# Fitting a minibinder to an acyl carrier protein

An exposed leucine stands near the start of a helix in the acyl carrier protein from Mollicutes, surrounded by a surface rich in aspartate and glutamate. This protein is our target, and an 86-residue helical minibinder lies across that site. Everything said here about structures and binding comes from computational prediction, not measurement.

Target sequence: MDYTDQIIKELKKQGVKGNLTSNTNLKEVGLDSLDLMDMVVKLEDKFNIMVPDEELENIKTIGDLDKLIIKLKG

Starting binder: NSNLSPEQRRRMNKRKAEFARLLMIRFIERLASGDNPPTIADLQELIDDVEKARVQLIARGAAPEVIAKVEQTLEVLYAVRARMNQ

In silico complex, binder last:
């Protein structure tokens, strides 16, 4: 299962602009790791998951987020 | 104005401060290990990120203890910067 389109939709709702793909680096579109936390809280509610903060340390791309959601959904 | 409940907003603010502290701890662990030490530029980037978070949390009206945690994180990072510049 692939959550990339839903992640992109949520990023666009937060005002992120540009052509977003799985390979998009989050820092390059203006999201530092602490900005990512704000978005993650919203994604947790949407996907009914709990993201350990330690997992966020390693998130660099949209694809990284997709893989993490897949892992946590089981 | 957001779609977040007051409870979600409090959770978000608290987690942001906690995550900033975690990133500081990881930076210090990497610095202490010596096995690919972070640079002064890496430290400055982290400081900039945490300073931005502090401004955001103040603007959101986060609880005083949440803001204090971020400020304590910054105090440690500034001390680390002073040592790295020696």

The leucine is target Leu34. Initially, Lys16, Phe19, Ala20 and Leu23 of the binder's first helix gather around it, while binder Arg11, Arg15 and Arg26 pair with target carboxylates. The binder's second helix adds salt bridges to target Lys27, Asp32, Asp35 and Asp38. Each trial alters the best design so far, called the parent, and is compared with it.

## Trial 1

Q: What happens when Q8N shortens an amide side chain in the binder's first helix?

A: Predicted binding is about the same. Both glutamine and asparagine hydrogen-bond to target Asp45, so this contact seems to tolerate either length. The parent keeps Gln8.

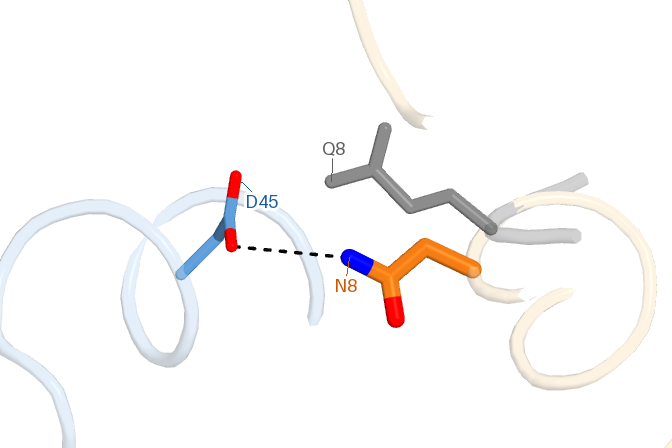
Q8N beside target Asp45, with the old side chain in gray, the new one in orange and the target in blue. Dashes in these pictures mark polar contacts in a single prediction; the text goes by what most predictions agree on, which may be fewer bonds.

## Trial 2

Q: A53V adds two methyl groups in the binder's second helix. How does the design respond?

A: With far weaker predicted binding. Alanine only grazes target Leu34, whereas valine rests against it, and binder Ala20 loses its own contact with that leucine. The added bulk probably disturbs how Leu34 sits between the helices. Ala53 stays.

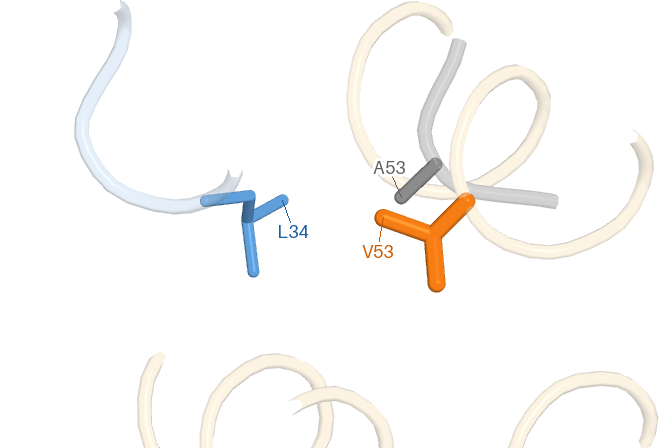
A53V next to target Leu34.

## Trial 3

Q: What does A20Q, a longer and polar side chain in the binder's first helix, do?

A: It makes predicted binding much weaker. Ala20 lies against target Leu34, but glutamine merely brushes target Ser33, and the binder shifts. Binder Lys16 gains a hydrogen bond to that serine while losing its salt bridge to target Asp38, and binder Arg15 leaves target Met37. There appears to be too little room for glutamine, and alanine is retained.

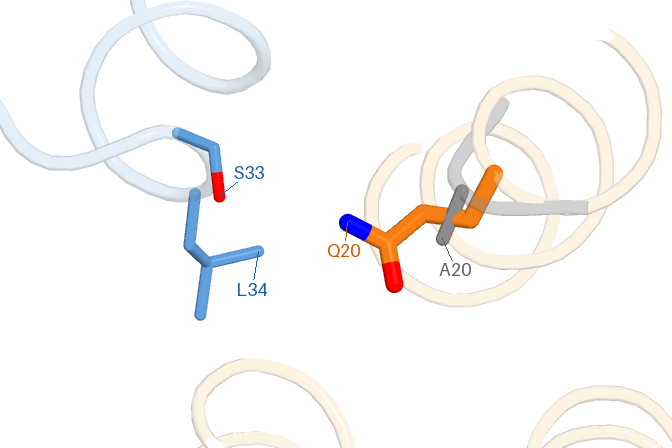
A20Q with target Ser33 and Leu34.

## Trial 4

Q: Q56P places a proline in the binder's second helix. What follows?

A: Predicted binding is weaker. A marginal contact with target Asp35 disappears, as does the salt bridge from binder Arg60 to target Asp38. Proline cannot donate a backbone hydrogen bond, so it may distort the helix and misplace Arg60 one turn along. The substitution is dropped.

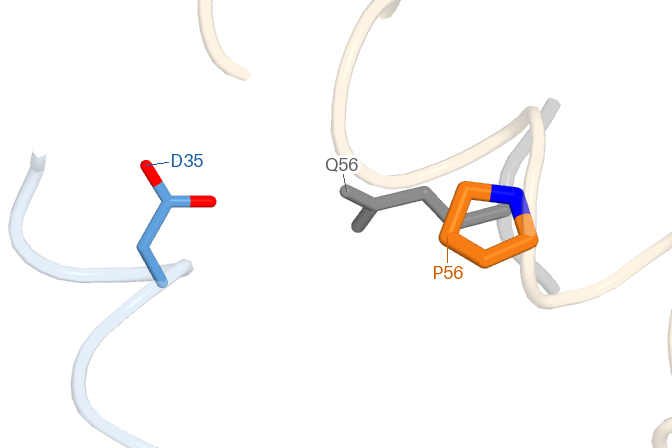
Q56P near target Asp35.

## Trial 5

Q: Does it matter if R26K exchanges one positive residue for another in the binder's first helix?

A: Predicted binding hardly moves. Arginine forms a salt bridge with target Glu57; lysine still lies against Glu57 but pairs with target Glu54. One acidic partner seems as useful as the other, and the parent stands.

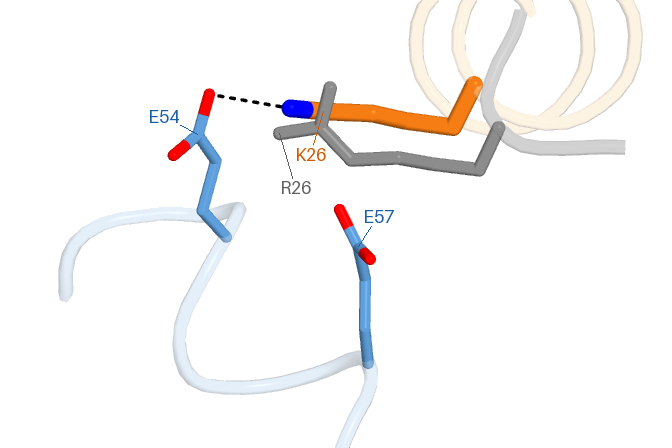
R26K with target Glu54 and Glu57.

## Trial 6

Q: And what of the same exchange earlier in that helix, R15K?

A: Predicted binding is stronger, and this design becomes the parent. Like arginine, lysine contacts target Met37, pairs with Asp53 and hydrogen-bonds to the backbone of Val51. In this model it gives up the salt bridge to target Glu44 and gains contact with Val40.

Elsewhere, binder Arg11, Met12 and Val50 settle against target Val41, Lys42 and Leu34, respectively. Lysine's smaller charged tip may let the two surfaces fit more closely.

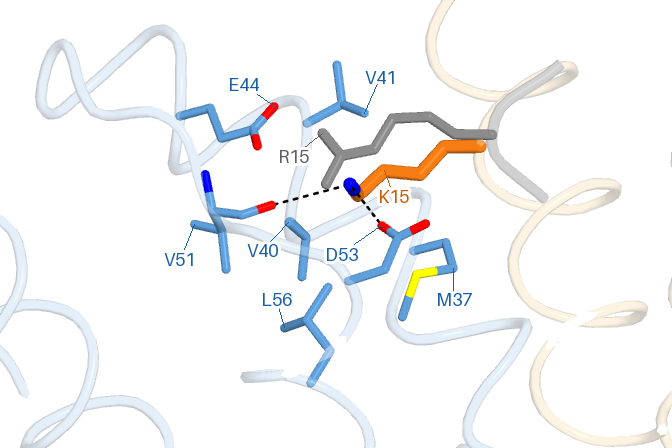
R15K among target Met37, Val40, Glu44, Val51 and Asp53.

## Trial 7

Q: K14E/E18N/D49N reverses one charge and removes two others across the binder's first two helices. What is the net effect?

A: The result is stronger predicted binding, and all three substitutions pass into the new parent. Position 14 has no stable target contact with either residue. Binder Glu18 sits close to the similarly charged target Asp53, which neutral Asn18 only skims. Binder Asn49 keeps the contact with target Asp32 without aspartate's negative charge, though the salt bridge to target Lys27 is lost.

Reduced repulsion is a plausible explanation, but the substitutions arrive together, so none can be credited alone.

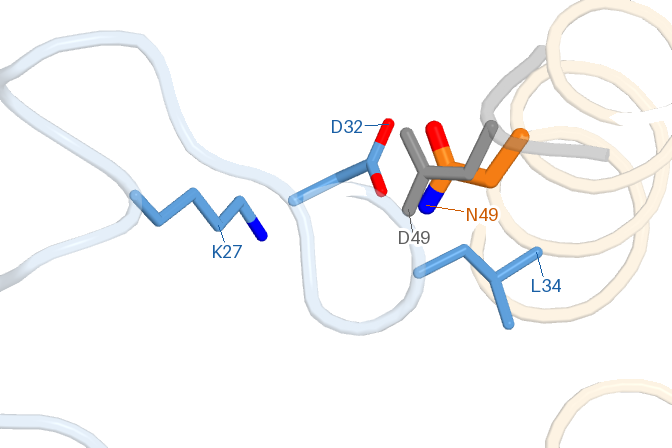
D49N with target Lys27, Asp32 and Leu34.

## Trial 8

Q: How does K16R, from lysine to arginine in the binder's first helix, turn out?

A: Binding is predicted to be weaker. Arginine preserves lysine's contact with target Leu34 and its salt bridge to Asp38. It even adds a bridge to target Asp35 and a hydrogen bond to the Leu34 backbone. These contacts do not explain the decline, a reminder that extra interactions need not improve a design. Lys16 remains.

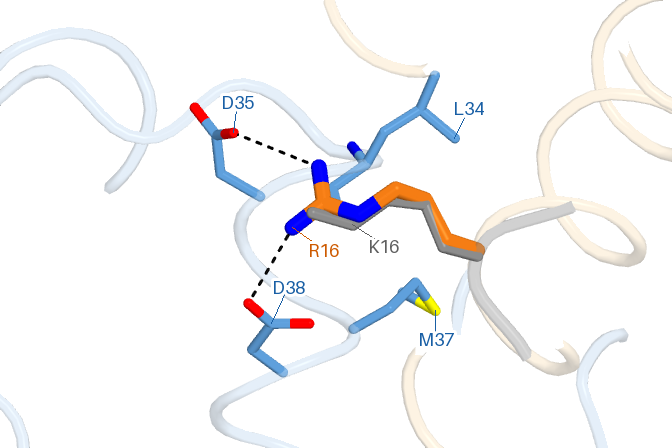
K16R with target Leu34, Asp35, Met37 and Asp38.

## Trial 9

Q: R21Q takes a positive charge off the binder's first helix. Does that register?

A: Predicted binding is essentially unchanged. Neither side chain engages the target steadily, which probably explains why this charge is dispensable. The parent is kept.

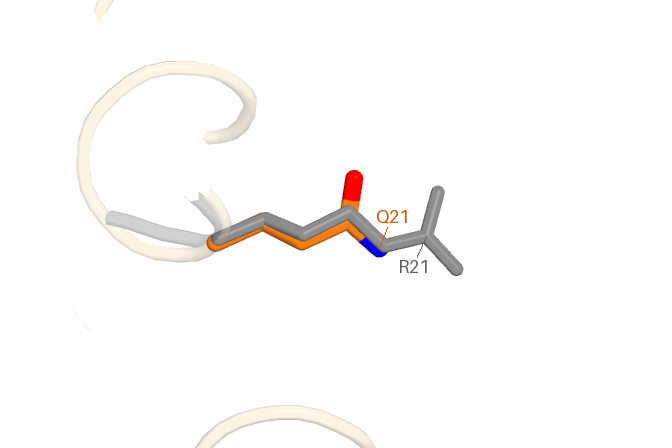
R21Q on the binder, with no target residue near enough to draw.

## Trial 10

Q: What comes of L4P/L23Q/I40L, spread over the binder's opening loop, first helix and second helix?

A: Predicted binding stays level. Proline loses a faint contact with target Lys42, and position 40 remains out of contact. Binder Gln23 trades leucine's packing against target Leu34 for a hydrogen bond to target Ser33, while binder Lys16 gains one to the Leu34 backbone. The polar gains may offset the lost packing. None of these substitutions is adopted.

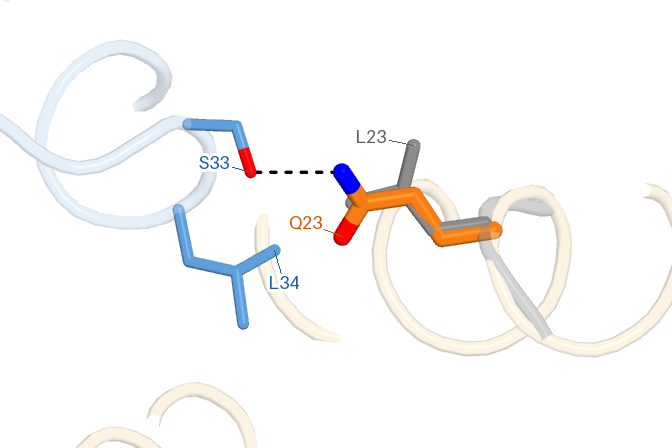
L23Q beside target Ser33 and Leu34.

## Trial 11

Q: S2N swaps small polar residues in the binder's opening loop. With what result?

A: Little changes in predicted binding. Neither residue holds a contact with the target, and Ser2 stays.

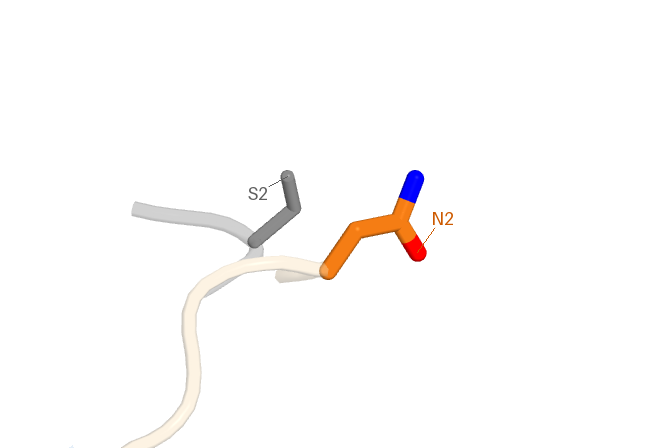
S2N on the binder, with no target residue in drawing range.

## Trial 12

Q: What if two first-helix substitutions join it, giving S2N/I28V/S33T?

A: Predicted binding is comparable to the parent's. All three are conservative changes at positions without lasting target contacts; the Ser33 replaced here is the binder's own. The parent carries on unaltered.

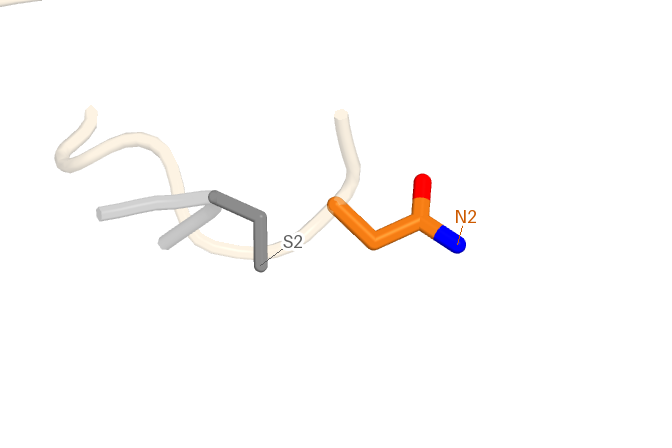
S2N with the old binder laid onto the new pose and no target residue close enough to show.

## Trial 13

Q: N18D turns an amide in the binder's first helix into an acid of similar size. How does it fare?

A: Predicted binding is far weaker. Where Asn18 lightly meets target Asp53, aspartate puts one negative charge beside another. A new contact between binder Leu4 and target Lys42 evidently does not compensate. Since the shape barely changes, repulsion is the likely cause, consistent with the earlier gain when Glu18 is among the residues replaced. Asn18 is retained.

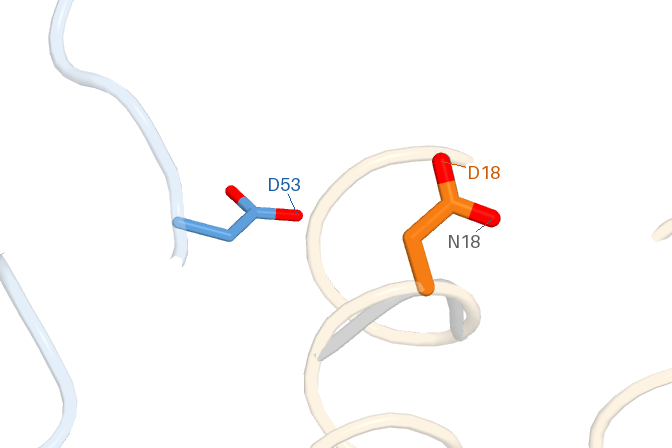
N18D next to target Asp53.

## Trial 14

Q: What is the effect of R11G, which puts glycine in the binder's first helix?

A: Much weaker binding is predicted. Arg11 lies against target Val41 and bridges to Glu44 and Asp45, and glycine supplies none of this. Binder Met12 also loses target Lys42, and binder Lys15 loses target Val40 and the hydrogen bond to Val51. Arginine may anchor this whole stretch, though glycine could also loosen the helix. Arg11 stays.

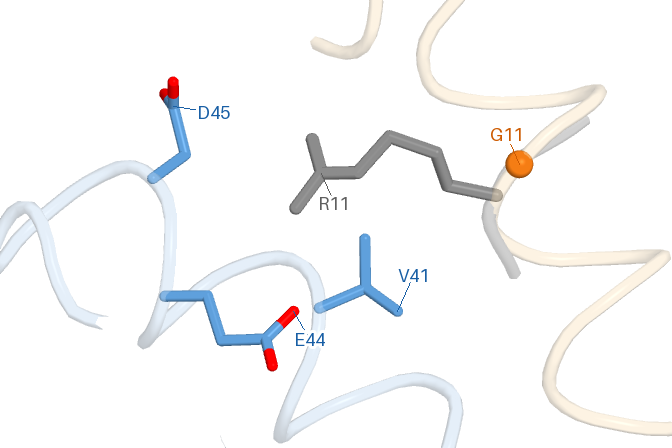
R11G with target Val41, Glu44 and Asp45.

## Trial 15

Q: A82E adds a negative charge to the binder's third helix. What does that do?

A: It leaves predicted binding much as it is. Position 82 makes no consistent target contact either way, suggesting that the cost of an acid depends on its location. The substitution is not carried forward.

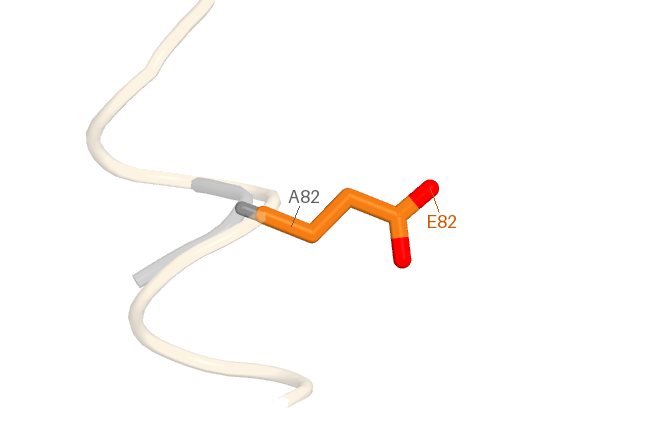
A82E on the binder, with no target residue near enough to appear.

## Trial 16

Q: How about S33T/R54H/A68E, one substitution in each binder helix?

A: There is no appreciable difference in predicted binding. The binder becomes more negative, but none of these positions steadily touches the target, before or after. The parent remains.

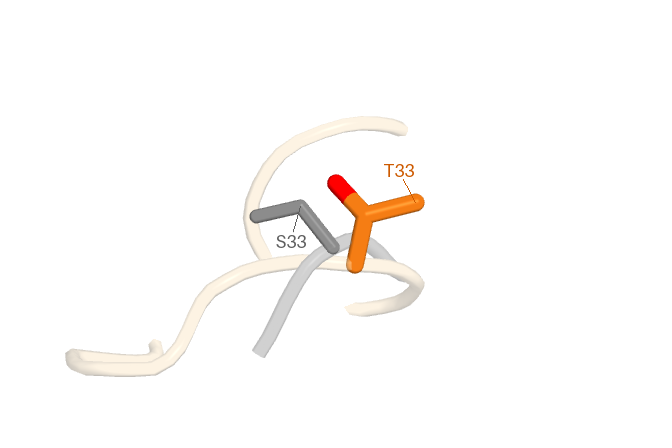
Binder S33T, with no target residue within drawing distance.

## Trial 17

Q: R11H/M12Y/L22N brings two rings and an amide into the binder's first helix. Where does that leave the design?

A: Predicted binding is far weaker. In the parent, Arg11 engages target Val41, Glu44 and Asp45; Met12 covers target Asp38, Val41 and Lys42; and Leu22 meets target Asp53 and Glu57. The variant cannot be placed reliably on the target, so its contacts are unknown. Losing Arg11 may contribute, as R11G suggests, but the three effects cannot be separated. All are discarded.

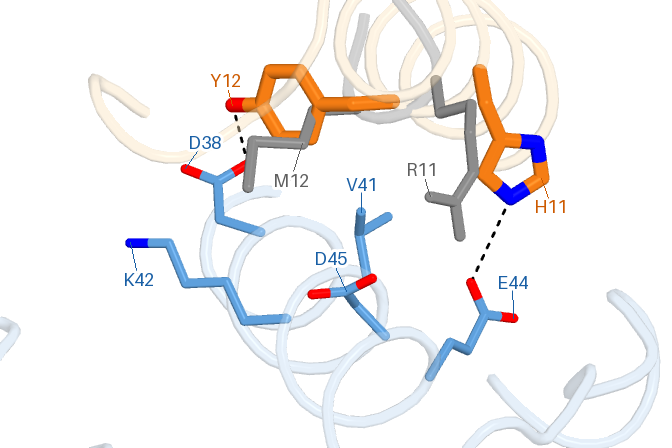
M12Y and R11H with target Asp38, Val41, Lys42, Glu44 and Asp45.

## What this target wants

The best design comes from trial 7 and carries K14E/R15K/E18N/D49N. Its predicted binding is far stronger than that of the starting binder, and its interface is modelled with confidence.

Final binder: NSNLSPEQRRRMNEKKANFARLLMIRFIERLASGDNPPTIADLQELIDNVEKARVQLIARGAAPEVIAKVEQTLEVLYAVRARMNQ

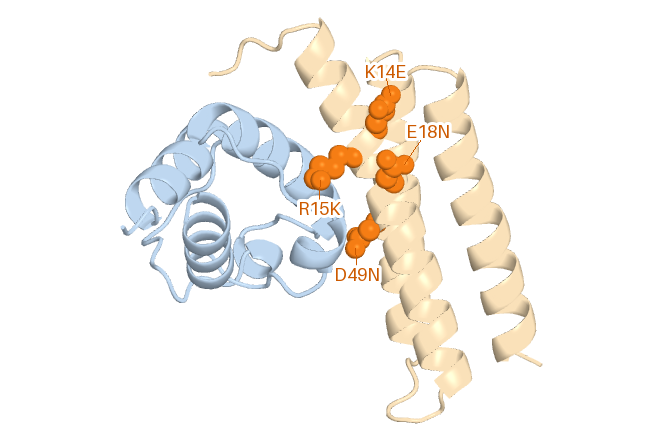
The final complex, with the target in pale blue, the binder in pale orange and side chains that differ from the start as orange spheres.

The predictions favor a close hydrophobic fit around target Leu34, provided by binder Phe19, Ala20, Leu23, Val50 and the stem of Lys16. Phe19 also reaches target Met37 and Leu56, while binder Met12 and Leu22 extend the packing, though none of these three is tested alone. Small side chains are favored at binder positions 20 and 53, whereas position 23 appears to accept glutamine.

For the target's acids, the predictions favor positive partners of a suitable shape. That means arginine at binder position 11, lysine at 15 and 16, and either at 26. In the final model, Lys15 reaches both target Glu44 and Asp53. Binder Lys52 and Arg60 add bridges to target acids, binder Glu45 pairs with target Lys27, and either amide at position 8 serves target Asp45.

Neutral amides are favored at binder position 18 and, less certainly, 49, which both face target aspartates. The predictions argue against an acid beside target Asp53, crowding around Leu34, proline at binder position 56 and loss of the Arg11 side chain. Trials confined to positions away from the interface make little predicted difference.